Antibody Fv design against a WGR domain-containing protein

The target is a WGR domain-containing protein from Anaerolineaceae.

Target sequence: MHLPGERLCYNLSMLMIKFVPEQKMARFYEVHVQSTLLDSHAVVCTWGSIKNGYHRVRMIKTQSIDEAEKIAKRIIQKKTKKGYAEMGP

Starting Fv, with the heavy (H:) and light (L:) chains each numbered sequentially: VH: QVQLQQSGAELVRPGASVTLSCKASGYNITRSLMHWVKQTPVHGLEWIGTIIPIDDFTAYNQKFKGKAILTAGKSSSTAYMELRSLTSEDSAVYYCTGVDPYAVYWGQGTLVTVSA VL: DVVMTQTPLSLPVSLGDQASISCRSSQSLQSSFGDSYLHWYLQKPGQSPNLLIYKASNRASGVPDRFSGSGSGTDFTLKISRVEAEDLGVYFCSQSLGIIRTFGGGTKLEIK

Computed backbone of the complex, before any changes:
Amino acid sequence: MHLPGERLCYNLSMLMIKFVPEQKMARFYEVHVQSTLLDSHAVVCTWGSIKNGYHRVRMIKTQSIDEAEKIAKRIIQKKTKKGYAEMGP
Amino acid sequence: QVQLQQSGAELVRPGASVTLSCKASGYNITRSLMHWVKQTPVHGLEWIGTIIPIDDFTAYNQKFKGKAILTAGKSSSTAYMELRSLTSEDSAVYYCTGVDPYAVYWGQGTLVTVSA
Amino acid sequence: DVVMTQTPLSLPVSLGDQASISCRSSQSLQSSFGDSYLHWYLQKPGQSPNLLIYKASNRASGVPDRFSGSGSGTDFTLKISRVEAEDLGVYFCSQSLGIIRTFGGGTKLEIK
């Protein structure tokens, strides 16, 4: 989910995967930093099982791109400690 | 030490199908993903698709949808790629490649030659 | 798809020369955290590609420090400070933005 009714002009993302052999699944966690031409900024997180069609979305509106990047970095660090890793080359 | 061992060279006729294999040793493929890559002199390296064996998730390059089918045998630690309806344009070296996150492993490649 | 354009296609050198290879992407490979999803591979004659540089500037394990990568966004450069015989082969850049991978057309580093 991204900011409704606005044109996105800055959209950075990181896609992470966690393998859960006990549940025979892989999970994903994706973090986007979004901005619009109207200086609206947000961190959008999307996560769920990589194979099935169900996923959850969370949006955190921020006052600046710097605040959004700081929040996104903190979320990524937390997920990395839980076993998520980016896909690599 | 991680090793990806690919099946041997194939000489096949147009219209046939072939299945290539890639056996992983030194790691558990239920904790990884596997890419397949085509190499020709004309087009260089082309990503065919990716499989995540733990749940059989697959993603394909649009160019190769219908041409390639990716599967895996988790207990045998082996990834497979079927190439269907072969033509001379399918003649290539095919690689499997895996990642642990910043160590990249490539199989030795399998030459497929499609000849009338 | 992200299009990767390498130049030059062929780079003749003498041993000991500096070499420079360019890779340009059709869209930004920049992450929000300073990383770029751009990687370099070397394929020596008769071998599979091997990872050389990941995330634009990080040398893979065992890669000598004469190899360096730089750039961000859409423009990236691989430099070899002093070419040795073992460096000869074809260099490829690649992008890993999301699940889809695309590769540059390759640069053949060869002796004059």

Every structure and outcome here is a computed prediction, and none rests on a binding measurement.

Round 1. The changes are L:I99T + L:R101E in CDR-L3. L:Ile99 rests against target Met87, and L:Arg101 hydrogen-bonds to the backbone of target Gly88 and Pro89. The variant ranks far worse than the starting design, which remains the running best. No reliable complex is predicted. Glutamate cannot donate hydrogen bonds as arginine does, which is a likely cause, though the threonine may also contribute.

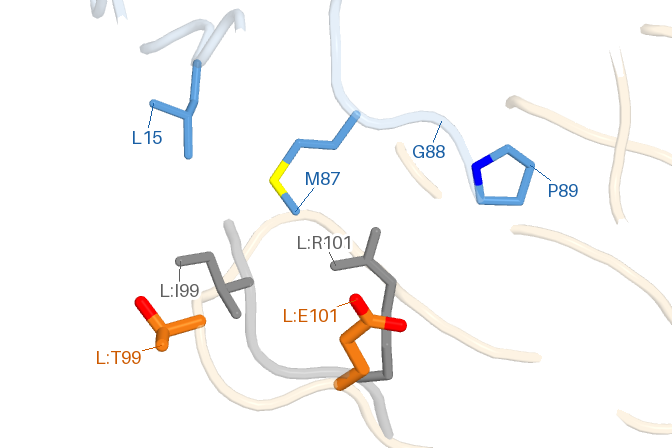
L:I99T + L:R101E laid onto the earlier pose near target Leu15, Met87, Gly88 and Pro89, with old side chains gray, new ones orange and target residues blue. Dashes in these pictures mark polar contacts in a single prediction; a bond that most other predictions lack is treated as absent in the text.

Round 2. H:S32D replaces a CDR-H1 serine that only grazes target Phe19. Predicted affinity decreases sharply, and the Fv has no dependable placement. A charge beside an aromatic ring may be costly to shield from water, or the site may have room only for a small residue.

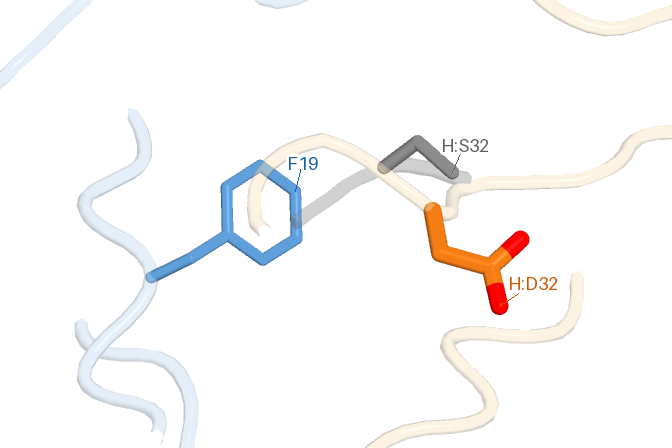
H:S32D beside target Phe19.

Round 3. H:V104N alters a CDR-H3 valine lying against target Pro89. The ranking is about the same, and the change is not kept. Asparagine maintains the Pro89 contact, suggesting that this spot accepts a polar side chain of similar size.

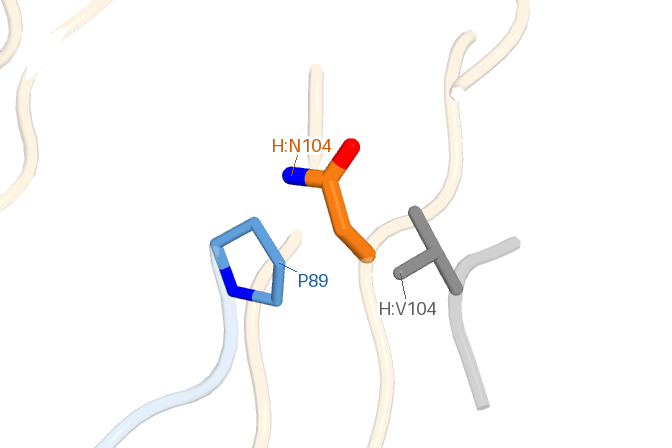
H:V104N beside target Pro89.

Round 4. H:T30N + L:S32R pairs changes in CDR-H1 and CDR-L1. H:Thr30 brushes target Phe19, while L:Ser32 sits against target Leu12. Predicted affinity is essentially unchanged, so the running best stands. H:Asn30 still brushes Phe19, L:Arg32 contacts target Val33 in place of Leu12, and H:Arg31 gains contact with Phe19. These shifts may simply balance out.

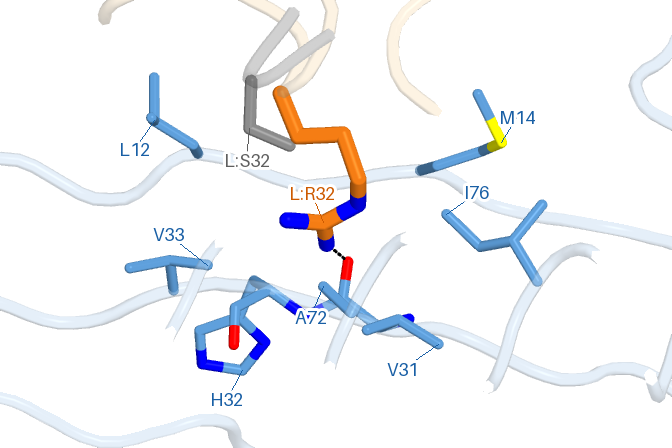
L:S32R among target residues including Leu12, Met14, Val31 and Val33.

Round 5. The change is H:I54Q in CDR-H2, where isoleucine nestles among target Pro21, Lys24, Met25 and Ala26. The design ranks far worse and yields no trustworthy binding mode. This patch probably prefers a compact nonpolar group to a longer side chain ending in an amide.

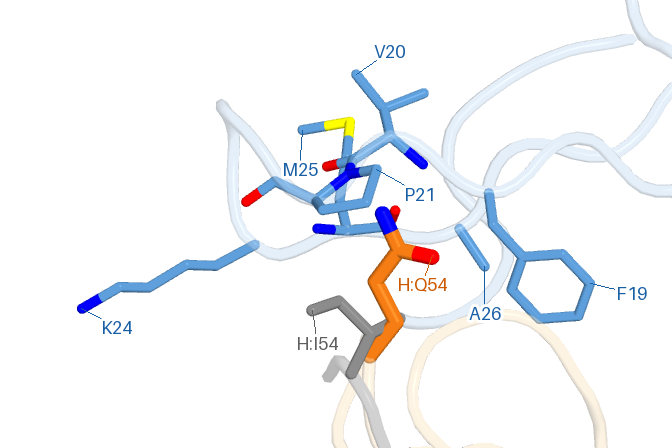
H:I54Q laid onto the earlier pose, near target Pro21, Lys24, Met25 and Ala26.

Round 6. H:I54W + H:P101L changes the same isoleucine along with a CDR-H3 proline that lightly touches target Gly88. A large decrease in predicted affinity follows, with the complex left uncertain. Tryptophan may be too bulky for the patch around target Pro21, and removing proline may loosen the loop. The two effects cannot be separated.

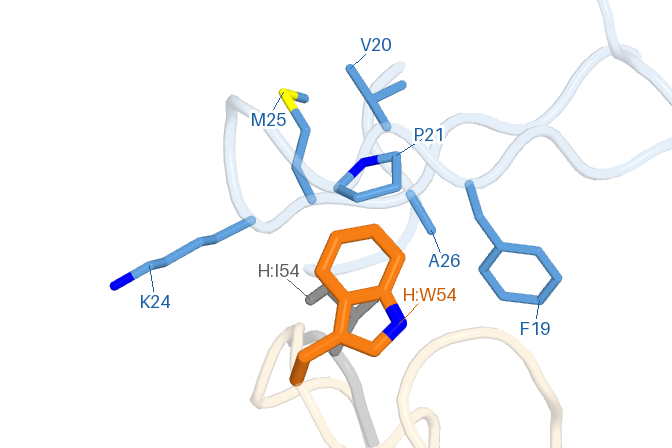
H:I54W near target Pro21, Lys24, Met25 and Ala26.

Round 7. H:S32R + L:S96K replaces two serines, the first at the edge of target Phe19 and the second, in CDR-L3, against target Pro89. The pair ranks far worse than the running best. No convincing arrangement emerges. Either long, positively charged side chain could crowd a space that serine fits.

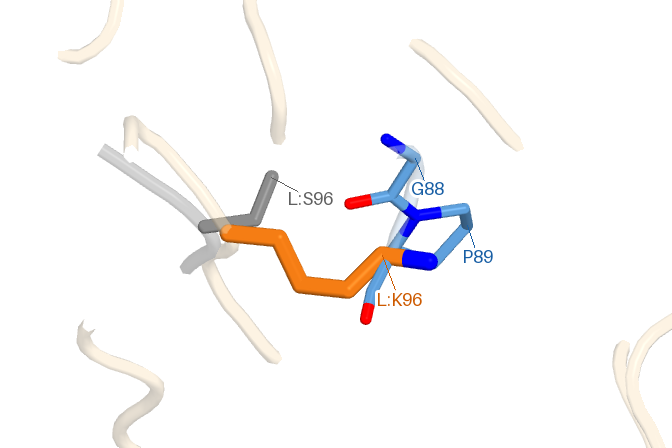
L:S96K laid onto the earlier pose, beside target Gly88 and Pro89.

Round 8. H:T30Y + L:S96F introduces two aromatic rings. The threonine has marginal contact with target Phe19, and the serine meets target Pro89. Predicted affinity decreases steeply, and the Fv cannot be placed reliably. Crowding at Pro89 is plausible, although the tyrosine could also be responsible.

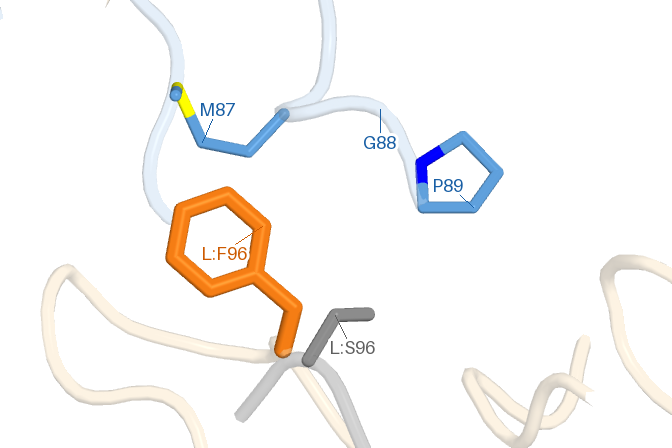
L:S96F beside target Met87, Gly88 and Pro89.

Round 9. H:F57L changes a CDR-H2 phenylalanine that leans on target Ile50 and Lys51. This variant ranks far worse, without a well-defined complex. Leucine is also hydrophobic, so the ring's breadth and flat shape probably matter in covering these two side chains.

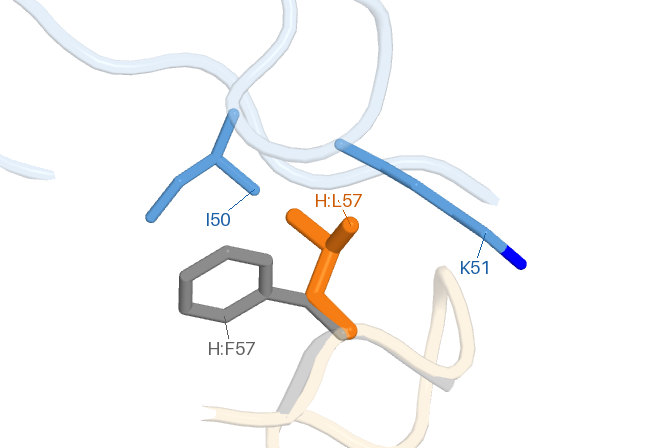
H:F57L laid onto the earlier pose, beside target Ile50 and Lys51.

Round 10. The changes are L:K55H + L:S96F. L:Lys55 in CDR-L2 forms a salt bridge with target Glu86, and L:Ser96 contacts target Pro89. Against the running best, the result ranks far worse, and its binding geometry is unresolved. A shorter, mostly neutral histidine would likely lose the salt bridge. Every variant enlarging L:Ser96 has also fared badly, though always alongside another change.

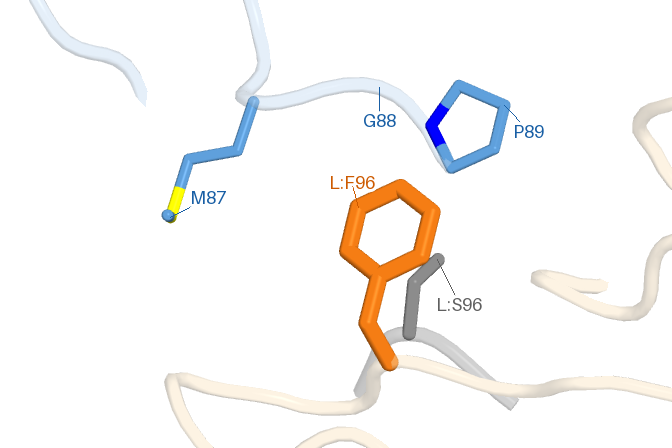
L:S96F laid onto the earlier pose, near target Met87, Gly88 and Pro89.

Round 11. H:F57L + H:Y102R replaces the ring against target Ile50 and Lys51, plus a CDR-H3 tyrosine with no persistent target contact. Predicted affinity decreases greatly. H:Leu57 touches target Phe28 and Lys51 but leaves Ile50, and H:Arg102 finds no lasting partner. H:Asp55 loses its backbone hydrogen bond to Lys51, and H:Val99 loses contact with target Gly88. Together with round 9, this suggests that the ring helps seat CDR-H2.

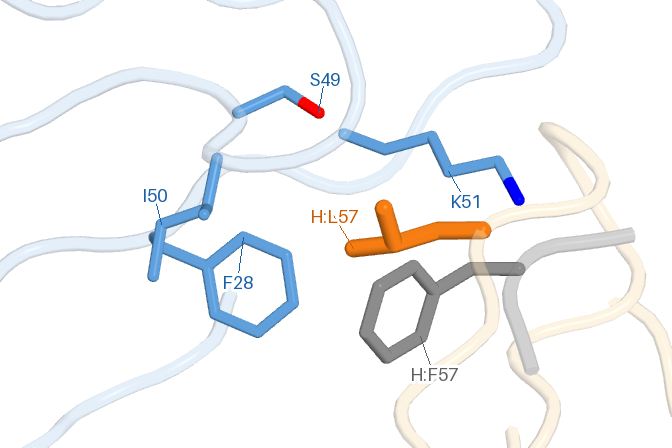
H:F57L near target Phe28, Ser49, Ile50 and Lys51.

Round 12. H:I54V + L:F33L makes two hydrophobic residues smaller. H:Ile54 contacts target Pro21, Lys24, Met25 and Ala26, while L:Phe33 in CDR-L1 contacts target Met14, Ala72, Lys73 and Ile76. The design ranks better and becomes the running best. Valine keeps the isoleucine's partners, and leucine gives up only Ala72. Neighboring L:Ser32 gains hydrogen bonds to the backbone of target Leu12 and Met14, plus contact with target Ser13. The smaller leucine may let CDR-L1 settle against this strand, but neither change is tested alone.

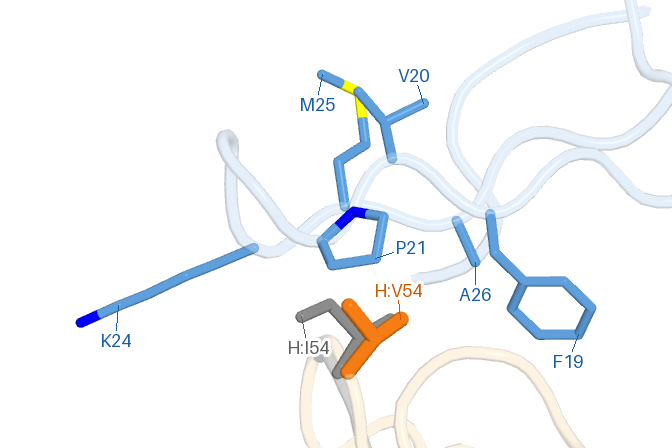
H:I54V near target Pro21, Lys24, Met25 and Ala26.

Round 13. H:T30A + L:R101H is made on the new running best. Here H:Thr30 rests against target Pro21, and L:Arg101 still hydrogen-bonds to the backbone of target Gly88 and Pro89. Predicted affinity decreases sharply, and no credible complex results. Histidine probably lacks the reach to preserve those bonds, though trimming the threonine may add to the loss.

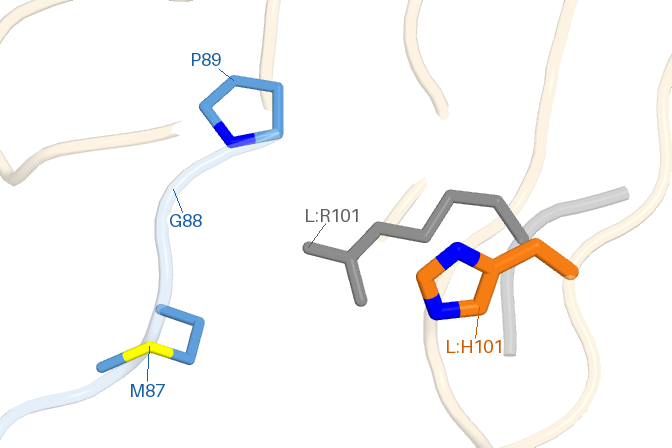
L:R101H laid onto the earlier pose, near target Met87, Gly88 and Pro89.

Round 14. L:R101Y changes only the arginine bonded to target Gly88 and Pro89. It ranks far worse. Tyrosine retains the backbone hydrogen bond to Pro89 but not to Gly88. L:Tyr54 gains contact with Pro89 as L:Ser96 loses it, and L:Ser32 no longer rests against target Ser13. With rounds 1 and 13, this points to a need for arginine's positive charge or its ability to donate several hydrogen bonds.

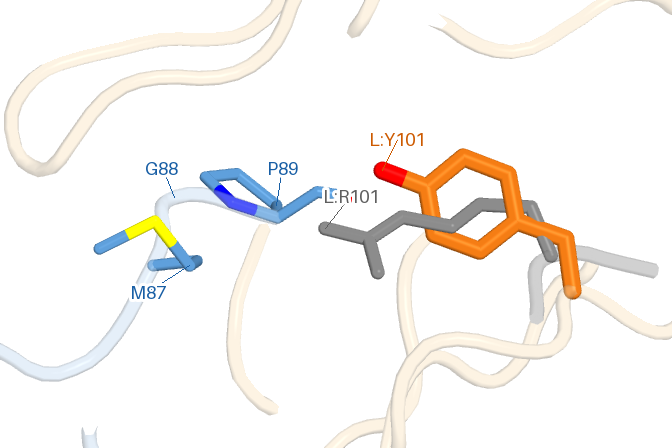
L:R101Y beside target Met87, Gly88 and Pro89.

Round 15. L:Y37L replaces a CDR-L1 tyrosine that lies against target Glu86 and hydrogen-bonds to it. Predicted affinity increases, and the change joins the running best. Leucine makes only glancing contact with Glu86 and loses the hydrogen bond, so the contacts do not explain the gain.

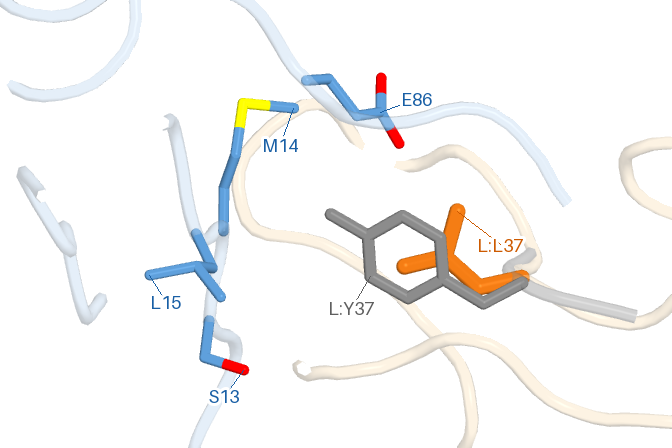
L:Y37L near target Ser13, Met14, Leu15 and Glu86.

Round 16. L:Q30V + L:S31N changes adjacent CDR-L1 residues. L:Gln30 contacts target Leu12, and L:Ser31 skims target Leu12, Ser13 and Met14. The pair ranks better and is carried forward. L:Val30 keeps the Leu12 contact, while L:Asn31 lies against Met14 and hydrogen-bonds to target Glu86. L:Leu37 now makes fuller contact with Glu86 too. Valine may better match the nonpolar Leu12, and asparagine may supply a bond beyond serine's reach, but their shares of the gain are unknown.

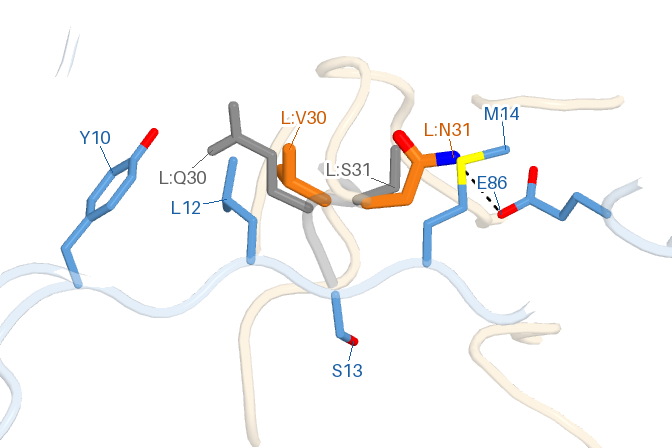
L:Q30V + L:S31N near target Tyr10, Leu12, Ser13, Met14 and Glu86.

The overall best design is that of round 16, carrying H:I54V + L:Q30V + L:S31N + L:F33L + L:Y37L. It ranks far better than the start, and its interface is predicted with confidence.

Final sequence: VH: QVQLQQSGAELVRPGASVTLSCKASGYNITRSLMHWVKQTPVHGLEWIGTIIPVDDFTAYNQKFKGKAILTAGKSSSTAYMELRSLTSEDSAVYYCTGVDPYAVYWGQGTLVTVSA VL: DVVMTQTPLSLPVSLGDQASISCRSSQSLVNSLGDSLLHWYLQKPGQSPNLLIYKASNRASGVPDRFSGSGSGTDFTLKISRVEAEDLGVYFCSQSLGIIRTFGGGTKLEIK

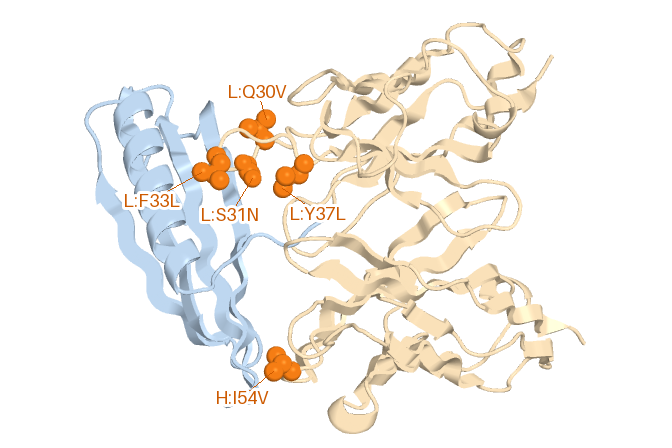
The whole final complex, with the target pale blue, the binder pale orange and the side chains that differ from the start as orange spheres.

On the heavy chain, the predictions favor nonpolar side chains of the appropriate shape. H:54 suits a compact, branched residue, valine or isoleucine, against target Pro21, Lys24, Met25 and Ala26. H:57 favors phenylalanine over leucine against target Ile50 and Lys51. In the final model, H:Leu33 and H:Ile52 cover target Phe19 and H:Asp55 hydrogen-bonds to target Ala26 and Lys51, though these binder positions are never varied.

On the light chain, they favor arginine at L:101 to hold the backbone of target Gly88 and Pro89, with a small serine at L:96. CDR-L1 does best with modest side chains: valine at L:30 on target Leu12, asparagine at L:31 bonded to target Glu86, serine at L:32 bonded to the target's strand backbone, and leucines at L:33 and L:37.

The predictions argue against replacing L:Arg101, shrinking H:Phe57 to leucine, or placing aspartate at H:32 or glutamine at H:54. Bulky residues at H:32, H:54 and L:96 also look unfavorable, although that evidence comes only from paired changes.